The target is a bacterial protein containing a flavin reductase-like domain.

Target sequence: MKELNIMEATVLTSPNPLTLICSLNEDGTTNLAPICFVSYLSFNPPMVGFAAGKQSHTGKRVRETGKVIVTVPGKDLSQAIMACGSSTGASCHKVEENHIEMTSVEGSDIQIPTDTRLAMVATLQQSVEVGDHILHICQVDKFLGDDSKEGLYAWNGFGKVAPAKED

Its binding site included an exposed strand at T30 to L32, a polar patch around N25, N31 and T58, and hydrophobic surfaces on either side of P34. The starting binder, a 79-residue minibinder, paired its fourth strand with that target strand and laid its tail near the target's C36 and F158.

Starting binder: GVYRSARGEESRLLEYAAYEDDGKRYVSVIYQISVGKSVSFEFMATIEVPKDFEVTEENVAEKFIRKLDEGKLNVALFQ

Predicted structure:
């Protein structure tokens, strides 16, 4: 066994969970943030937690509105996510190449991408400061799923986005 | 505020804060990029700054846009 730093440890937990956290901007549009610090927390009631950095606008909006949709993105979103992060943001502004079709969710003002494997429509119950992050503890009001969509995960720690390897 | 690169790329700067790591000074920036008509993506970037850097939106935005124009912006894929 070799002693590791935290960044080296995240490589060994790859593939790591990946979500797009959907929240409501002040102007009524939907904000998407890639977040990896996510876990189921309870079956009854069904609860999910995600940690966002203390500076996160996503976290702030979730705490202000009490509403969030936690999603597992489909594989066709990988190009939009990677283009925004890995090419210094420049290619994200090519609307035609990075167009994301959005769909409404019954009972919510927050939209989700049509290329979504799982959507957890949730209400914030509690938030807790955890080091440099805030853990958002949410009760899931509704699960929506499409298992024909291949899900995305974080690989090489949190360095890239790709589907899971299948047998 | 909203800031535009030399190529016309628009970013909305939401938050920024200075911090030190291993004797160097940085500014973290939380920003949004509009993708399509009704959706934004939120990301974080880090920028190394001089030790005497005055942390203001104007100064941070100038560094952010310069790094974006140079293709050297260090973007975190995840928060």
């Amino acid at each position: 066994m070799k002693e590791l730093n935290i960044m080296e440890a995240t490589v060994l937990t790859s593939p790591n969970p990946l979500t797009l956290i959907c929240s409501l901007n002040e102007d009524g549009t939907t904000n998407l943030a890639p977040i990896c610090f996510v876990s189921y927390l309870s079956f009854n009631p069904p609860m999910v937690g995600f940690a966002a950095g203390k500076q996160s606008h996503t976290g702030k909006r979730v705490r202000e509105t009490g509403k969030v949709i936690v999603t597992v993105p489909g594989k066709d979103l990988s190009q939009a996510i990677m283009a925004c992060g890995s090419s210094t943001g420049a290619s994200c502004h090519k609307v035609e190449e990075n167009h994301i079709e959005m769909t409404s969710v019954e009972g919510s003002d927050i939209q989700i991408p049509t290329d979504t494997r799982l959507a957890m429509v949730a209400t914030l119950q509690q938030s807790v400061e955890v080091g440099d992050h805030i853990l958002h503890i949410c009760q899931v009001d509704k699960f929506l799923g499409d298992d024909s969509k291949e899900g995305l995960y974080a690989w090489n720690g949190f360095g890239k986005v790709a589907p899971a390897k299948e047998d | 505020g909203v800031y535009r690169s030399a190529r016309g790329e628009e970013s909305r700067l939401l938050e920024y804060a200075a911090y030190e790591d291993d004797g160097k000074r940085y500014v973290s920036v939380i920003y949004q990029i509009s993708v399509g008509k009704s959706v934004s993506f939120e990301f974080m970037a880090t920028i190394e700054v001089p030790k005497d850097f005055e942390v203001t939106e104007e100064n941070v935005a100038e560094k952010f846009i310069r790094k974006l124009d140079e293709g050297k912006l260090n973007v975190a894929l995840f928060q």

None of these binders was made or assayed, and all structures and binding effects are predictions. Each mutant carried one change to the binder and was compared with the best design so far, initially the starting one.

E10Q neutralized a second-strand glutamate whose backbone hydrogen-bonded to the target's H93. Predicted binding stayed about the same, and the change was not kept. The glutamine lost that bond and only grazed target E96, suggesting that the bond mattered little.

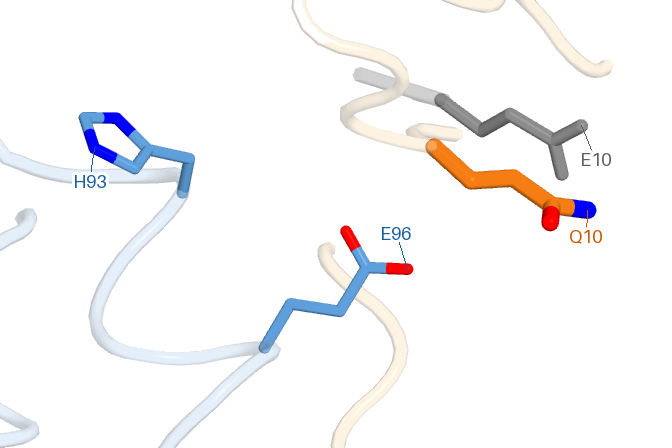
E10Q near target H93 and E96, with the old side chain in gray, the new one in orange and target residues in blue. Each close-up shows one of several predicted models, with close polar atoms joined by dashes; the description keeps to bonds found in a majority of the models.

S40I replaced a fourth-strand serine that hydrogen-bonded to target N25 and N31 and paired its backbone with target T30 and L32. The mutant was predicted to bind more weakly and was dropped. Isoleucine preserved the pairing and rested against target T29, but its hydrocarbon side chain could not bond to the asparagines, the likely cost.

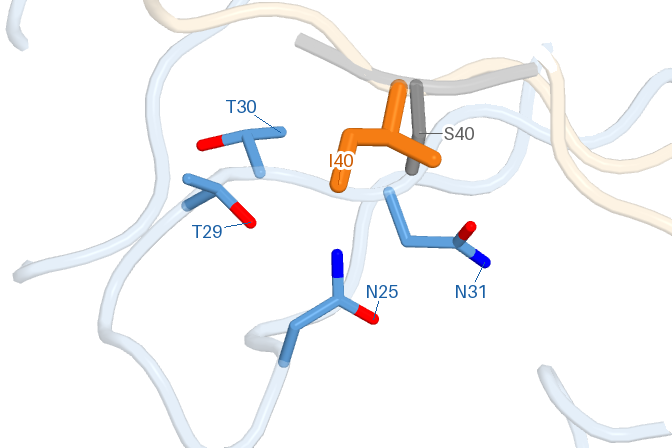
S40I with target N25, T29, T30 and N31.

E9F put an aromatic ring on the second strand, where glutamate had leaned on target H93. It was expected neither to help nor to hurt, so E9 stayed. Phenylalanine reached target C92, H93 and E96, but touching more residues evidently did not ensure a better fit.

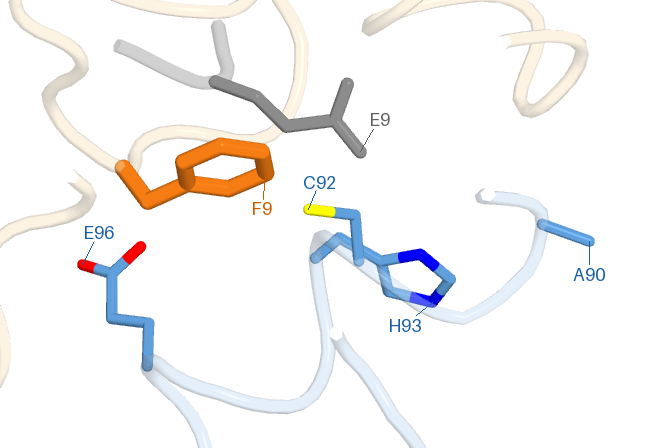
E9F with target A90, C92, H93 and E96.

V35L lengthened a third-strand side chain that lay against target I100. This was an equally good predicted binder and was not adopted. Leucine met the same partner, so either hydrophobic residue apparently served.

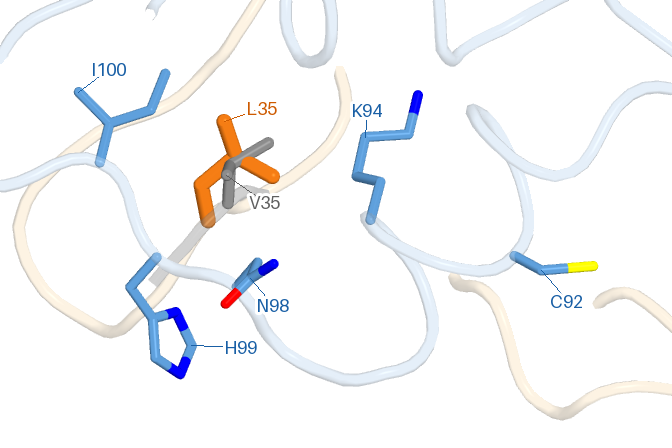
V35L beside target I100, with C92, K94, N98 and H99.

E10K reversed the charge of the residue whose backbone bonded to target H93. Predicted binding was essentially unchanged, and E10 remained. Lysine only brushed target E96 and formed no salt bridge; with glutamine also tolerated, charge seemed unimportant here.

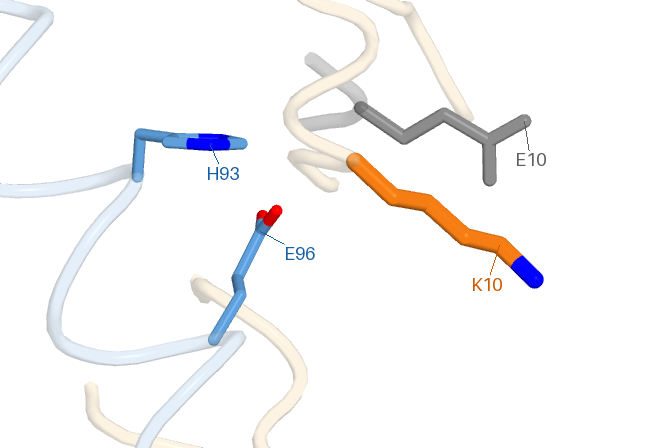
E10K near target H93 and E96.

K72L swapped a loop lysine that skimmed target T88 for leucine. The mutant was about as likely to bind, by the model, and was set aside. Leucine found no lasting partner, and a hydrophobic side chain presumably offers little without a surface to cover.

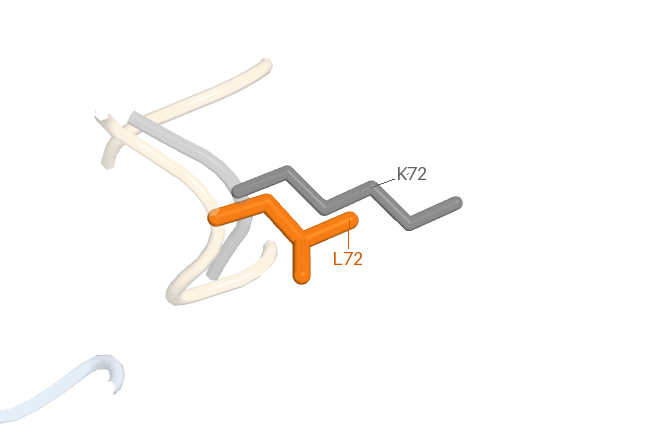
K72L, with no target residue close enough to be drawn.

L77K introduced a charge in the tail, where leucine rested on target G85 and G159. It was predicted to bind about as well, and L77 was retained. Lysine kept both contacts and hydrogen-bonded to the backbone of G85, its long aliphatic stem probably standing in for leucine in this pose.

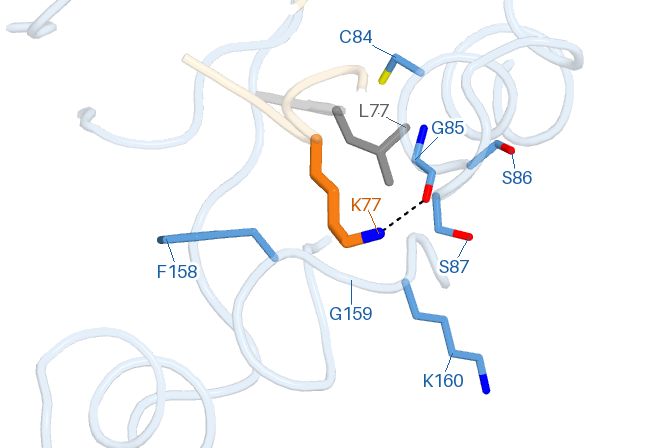
L77K with target C84 to S87 and F158 to K160.

F41Q altered a fourth-strand phenylalanine nestled among target L20, L32, P34, I81 and I100. The change was expected to hurt greatly and was rejected. No reliable bound arrangement emerged, so the glutamine's contacts were unknown. A smaller, polar side chain probably could not replace the ring in such a greasy pocket.

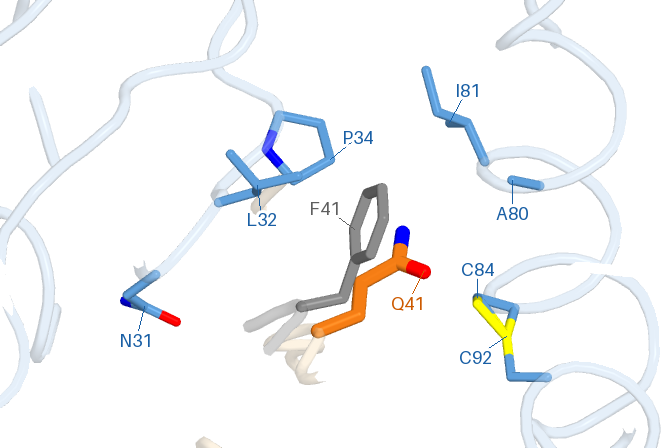
F41Q laid onto the earlier design's pose, with target residues including L32, P34, A80 and I81.

L73N made a loop residue polar where it had only lightly met target T88. This mutant was a poorer predicted binder and was discarded. Asparagine stayed at the fringe, near target S86 and T88, and those faint contacts did not explain the loss. Leucine may have supported the binder's own structure.

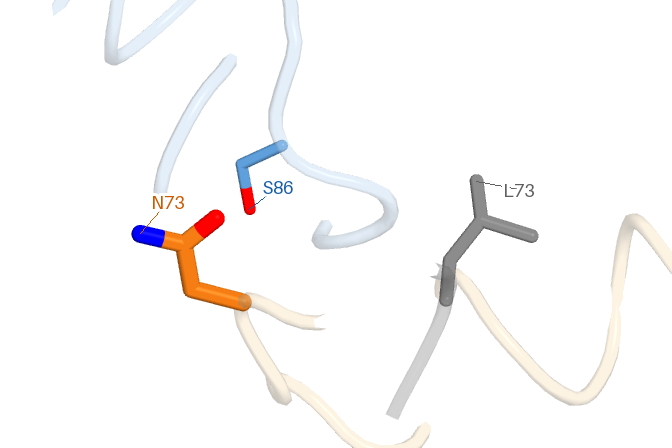
L73N near target S86, with the old binder laid onto the new pose.

F78Q replaced a tail phenylalanine that sat against target L18, P34, C36, A154, F158 and V161. The mutant was predicted to bind more tightly and became the best design so far. The pose shifted, and glutamine lay along target I35, C36, F37 and F158, hydrogen-bonding to H133 and to the backbones of C36, F37 and A51. An amide can both donate and accept hydrogen bonds, which likely suited these backbone groups, although the shift itself may have contributed.

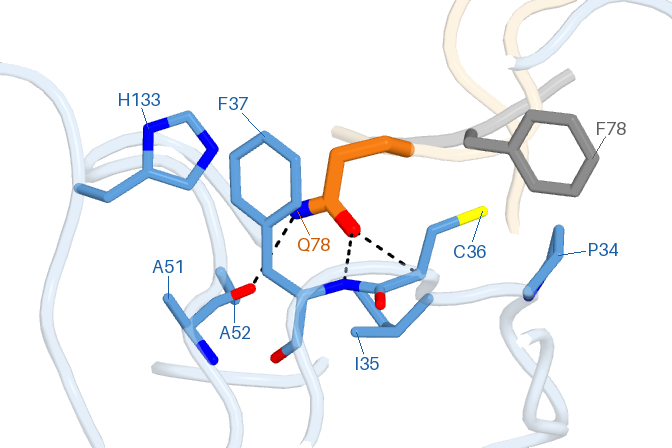
F78Q with target P34 to F37, A51, A52 and H133.

On that F78Q background, S38K changed a loop serine whose backbone paired with target T30. Predicted binding hardly moved, and the serine stayed. Lysine had only glancing contact with target T29 and T30, so this bond at the end of the pairing seemed dispensable.

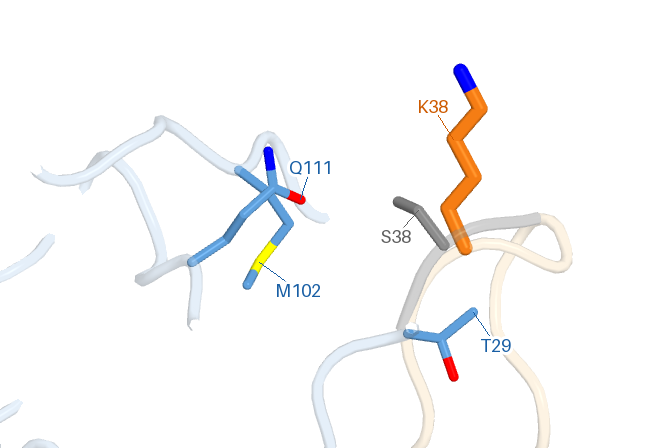
S38K with target T29, M102 and Q111.

S40N offered a larger polar group in place of the serine bonded to target N25 and N31. It was predicted to bind worse and was not kept. Asparagine maintained the backbone pairing but bonded to target T29 instead. Like isoleucine, it lost both of the serine's side-chain partners, suggesting that the spot needed a small hydroxyl group and that polarity alone was insufficient.

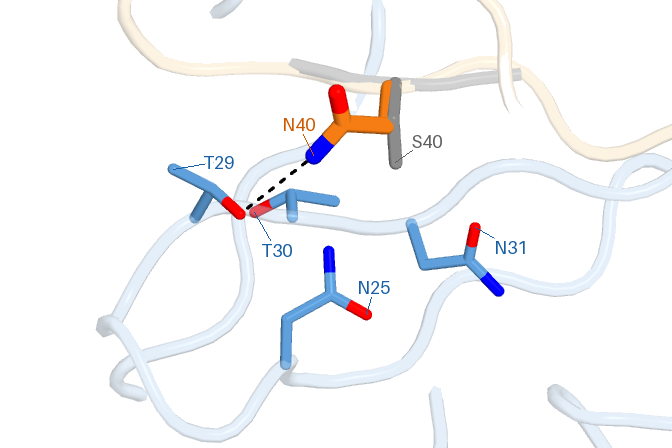
S40N with target N25, T29, T30 and N31.

Q78R exchanged the glutamine bonded to target H133 and the nearby backbone for arginine. The mutant was less likely to bind, by the model, so Q78 remained. Arginine still touched target C36, F37 and F158 but made none of the hydrogen bonds. Phenylalanine had lacked them too, which pointed to those bonds as a source of glutamine's advantage.

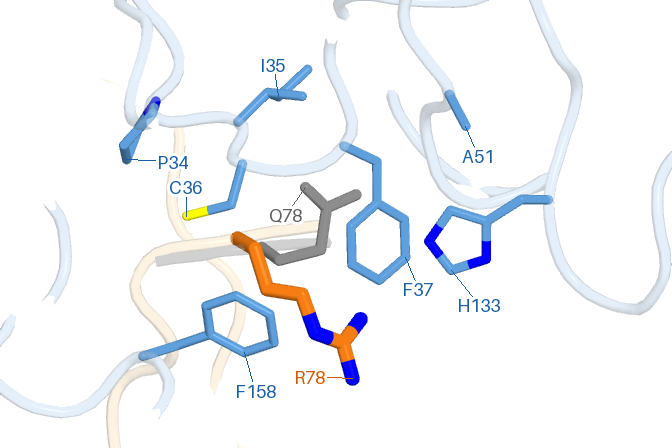
Q78R with target P34 to F37, A51, H133 and F158.

E42A shortened a fourth-strand glutamate that hydrogen-bonded to target N31 and T58 and to the backbones of H57 and T58, while its own backbone paired with target L32. It was predicted to bind far more weakly and was rejected. The mutant could not be placed on the target with confidence. The carboxylate had probably anchored the strand at the start of a target helix, where free backbone NH groups welcome a negative charge.

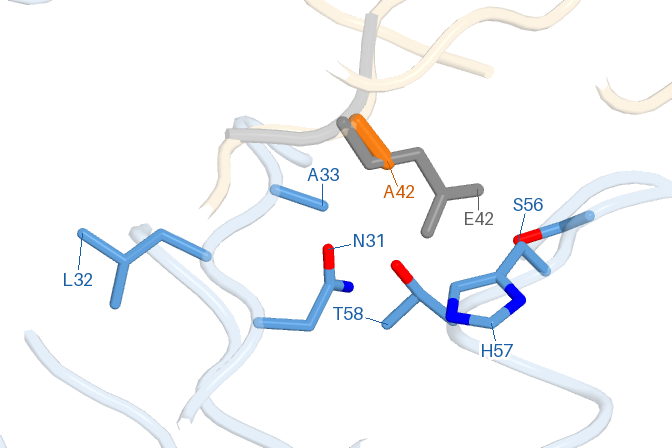
E42A with target N31 to A33 and S56 to T58.

K37P placed proline in the loop between the third and fourth strands, where lysine had scarcely reached target T29. This was a much better predicted binder, and it became the best design so far, retaining F78Q. Proline itself only grazed target H99, so its direct contacts did not explain the gain. Elsewhere, binder V35 met target V95, and binder S28 regained a hydrogen bond to target Q55. Proline restricts the backbone and may have held the loop in a shape that presented both strands well.

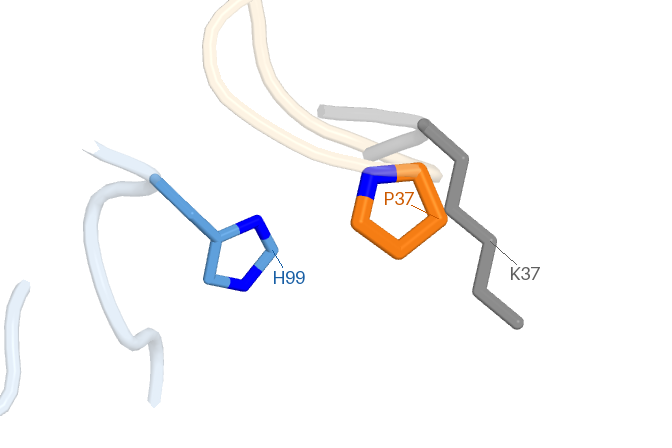
K37P near target H99.

With both changes in place, S34T added a methyl group to a third-strand serine that had slight contact with target E96. The change was expected to hurt and was dropped. Threonine had no stable target partner, while binder V35 lost target V95 and binder S28 lost target Q55. Branching next to the backbone may have disturbed the strand's placement, though the contacts gave no firm explanation.

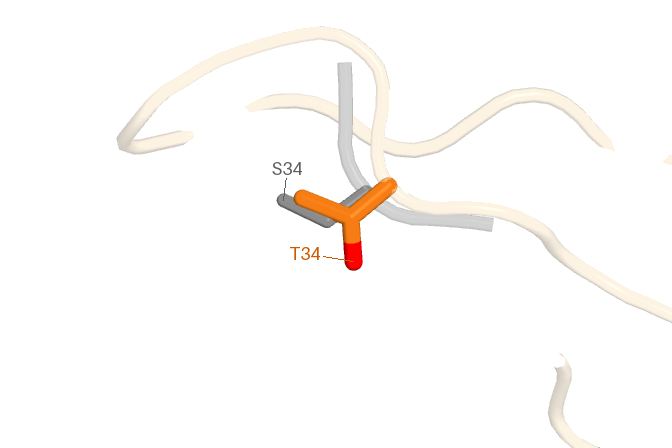
S34T, with no target residue close enough to be drawn.

S34Q put a longer side chain at the same position, on the margin of target E96. The mutant was predicted to bind much as before, and S34 stayed. Glutamine likewise just brushed E96, consistent with threonine's trouble arising from its shape more than its size.

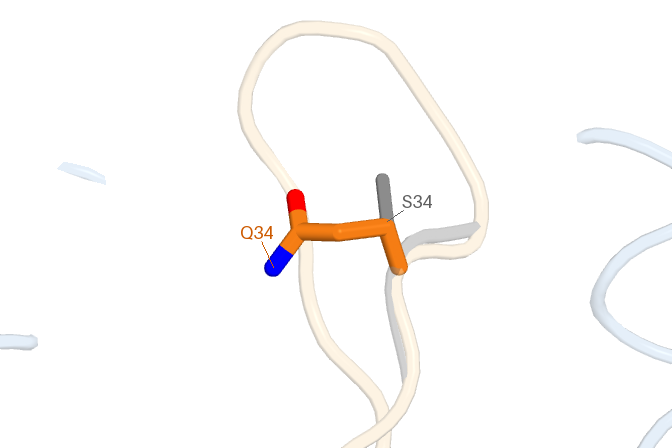
S34Q, with no target residue near enough to appear.

L77A trimmed the tail leucine, which by now lay against target L18, P34, C36, C84, F158 and V161 and paired its backbone with C84. The mutant was predicted to bind far worse and was discarded. Alanine barely reached target P34 and F158, and binder Q78 lost its bonds to the backbones of target C36 and F37. Leucine had taken over much of the pocket once filled by F78, and it probably also held Q78 in place. Its earlier tolerance of lysine had been seen in a different, apparently shallower position.

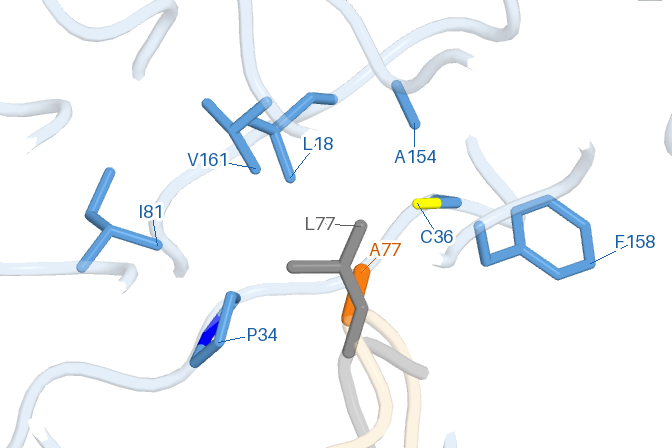
L77A with target L18, P34, C36, I81, A154, F158 and V161.

The best design overall combined F78Q and K37P. It had a confidently modelled interface and was predicted to bind far more tightly than the starting binder.

Final binder: GVYRSARGEESRLLEYAAYEDDGKRYVSVIYQISVGPSVSFEFMATIEVPKDFEVTEENVAEKFIRKLDEGKLNVALQQ

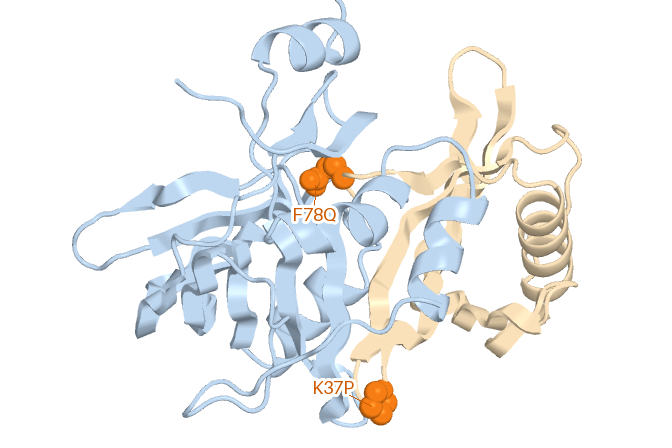
The final complex, with the target in pale blue, the binder in pale orange and the changed side chains, P37 and Q78, as orange spheres.

For this target, the predictions favored a binder strand paired with target T30 to L32 and carrying three well-matched side chains. These were a small hydroxyl at binder position 40 for target N25 and N31, a large hydrophobic ring at 41 for the pocket around target L32 and I81, and a carboxylate at 42 for target N31, H57 and T58. In the binder's tail, they favored leucine at 77 to fill the pocket by target L18 and F158, beside glutamine at 78 to bond with target H133 and the neighboring backbone. Proline was favored at binder position 37, possibly for its effect on loop shape.

The predictions argued against enlarging binder S40, making F41 polar, cutting E42 or L77 back to alanine, and placing arginine at 78, asparagine at 73 or threonine at 34. The changes tried at binder positions 9, 10, 35, 38 and 72 made little predicted difference, so extra bulk or altered charge at these peripheral sites offered no evident benefit.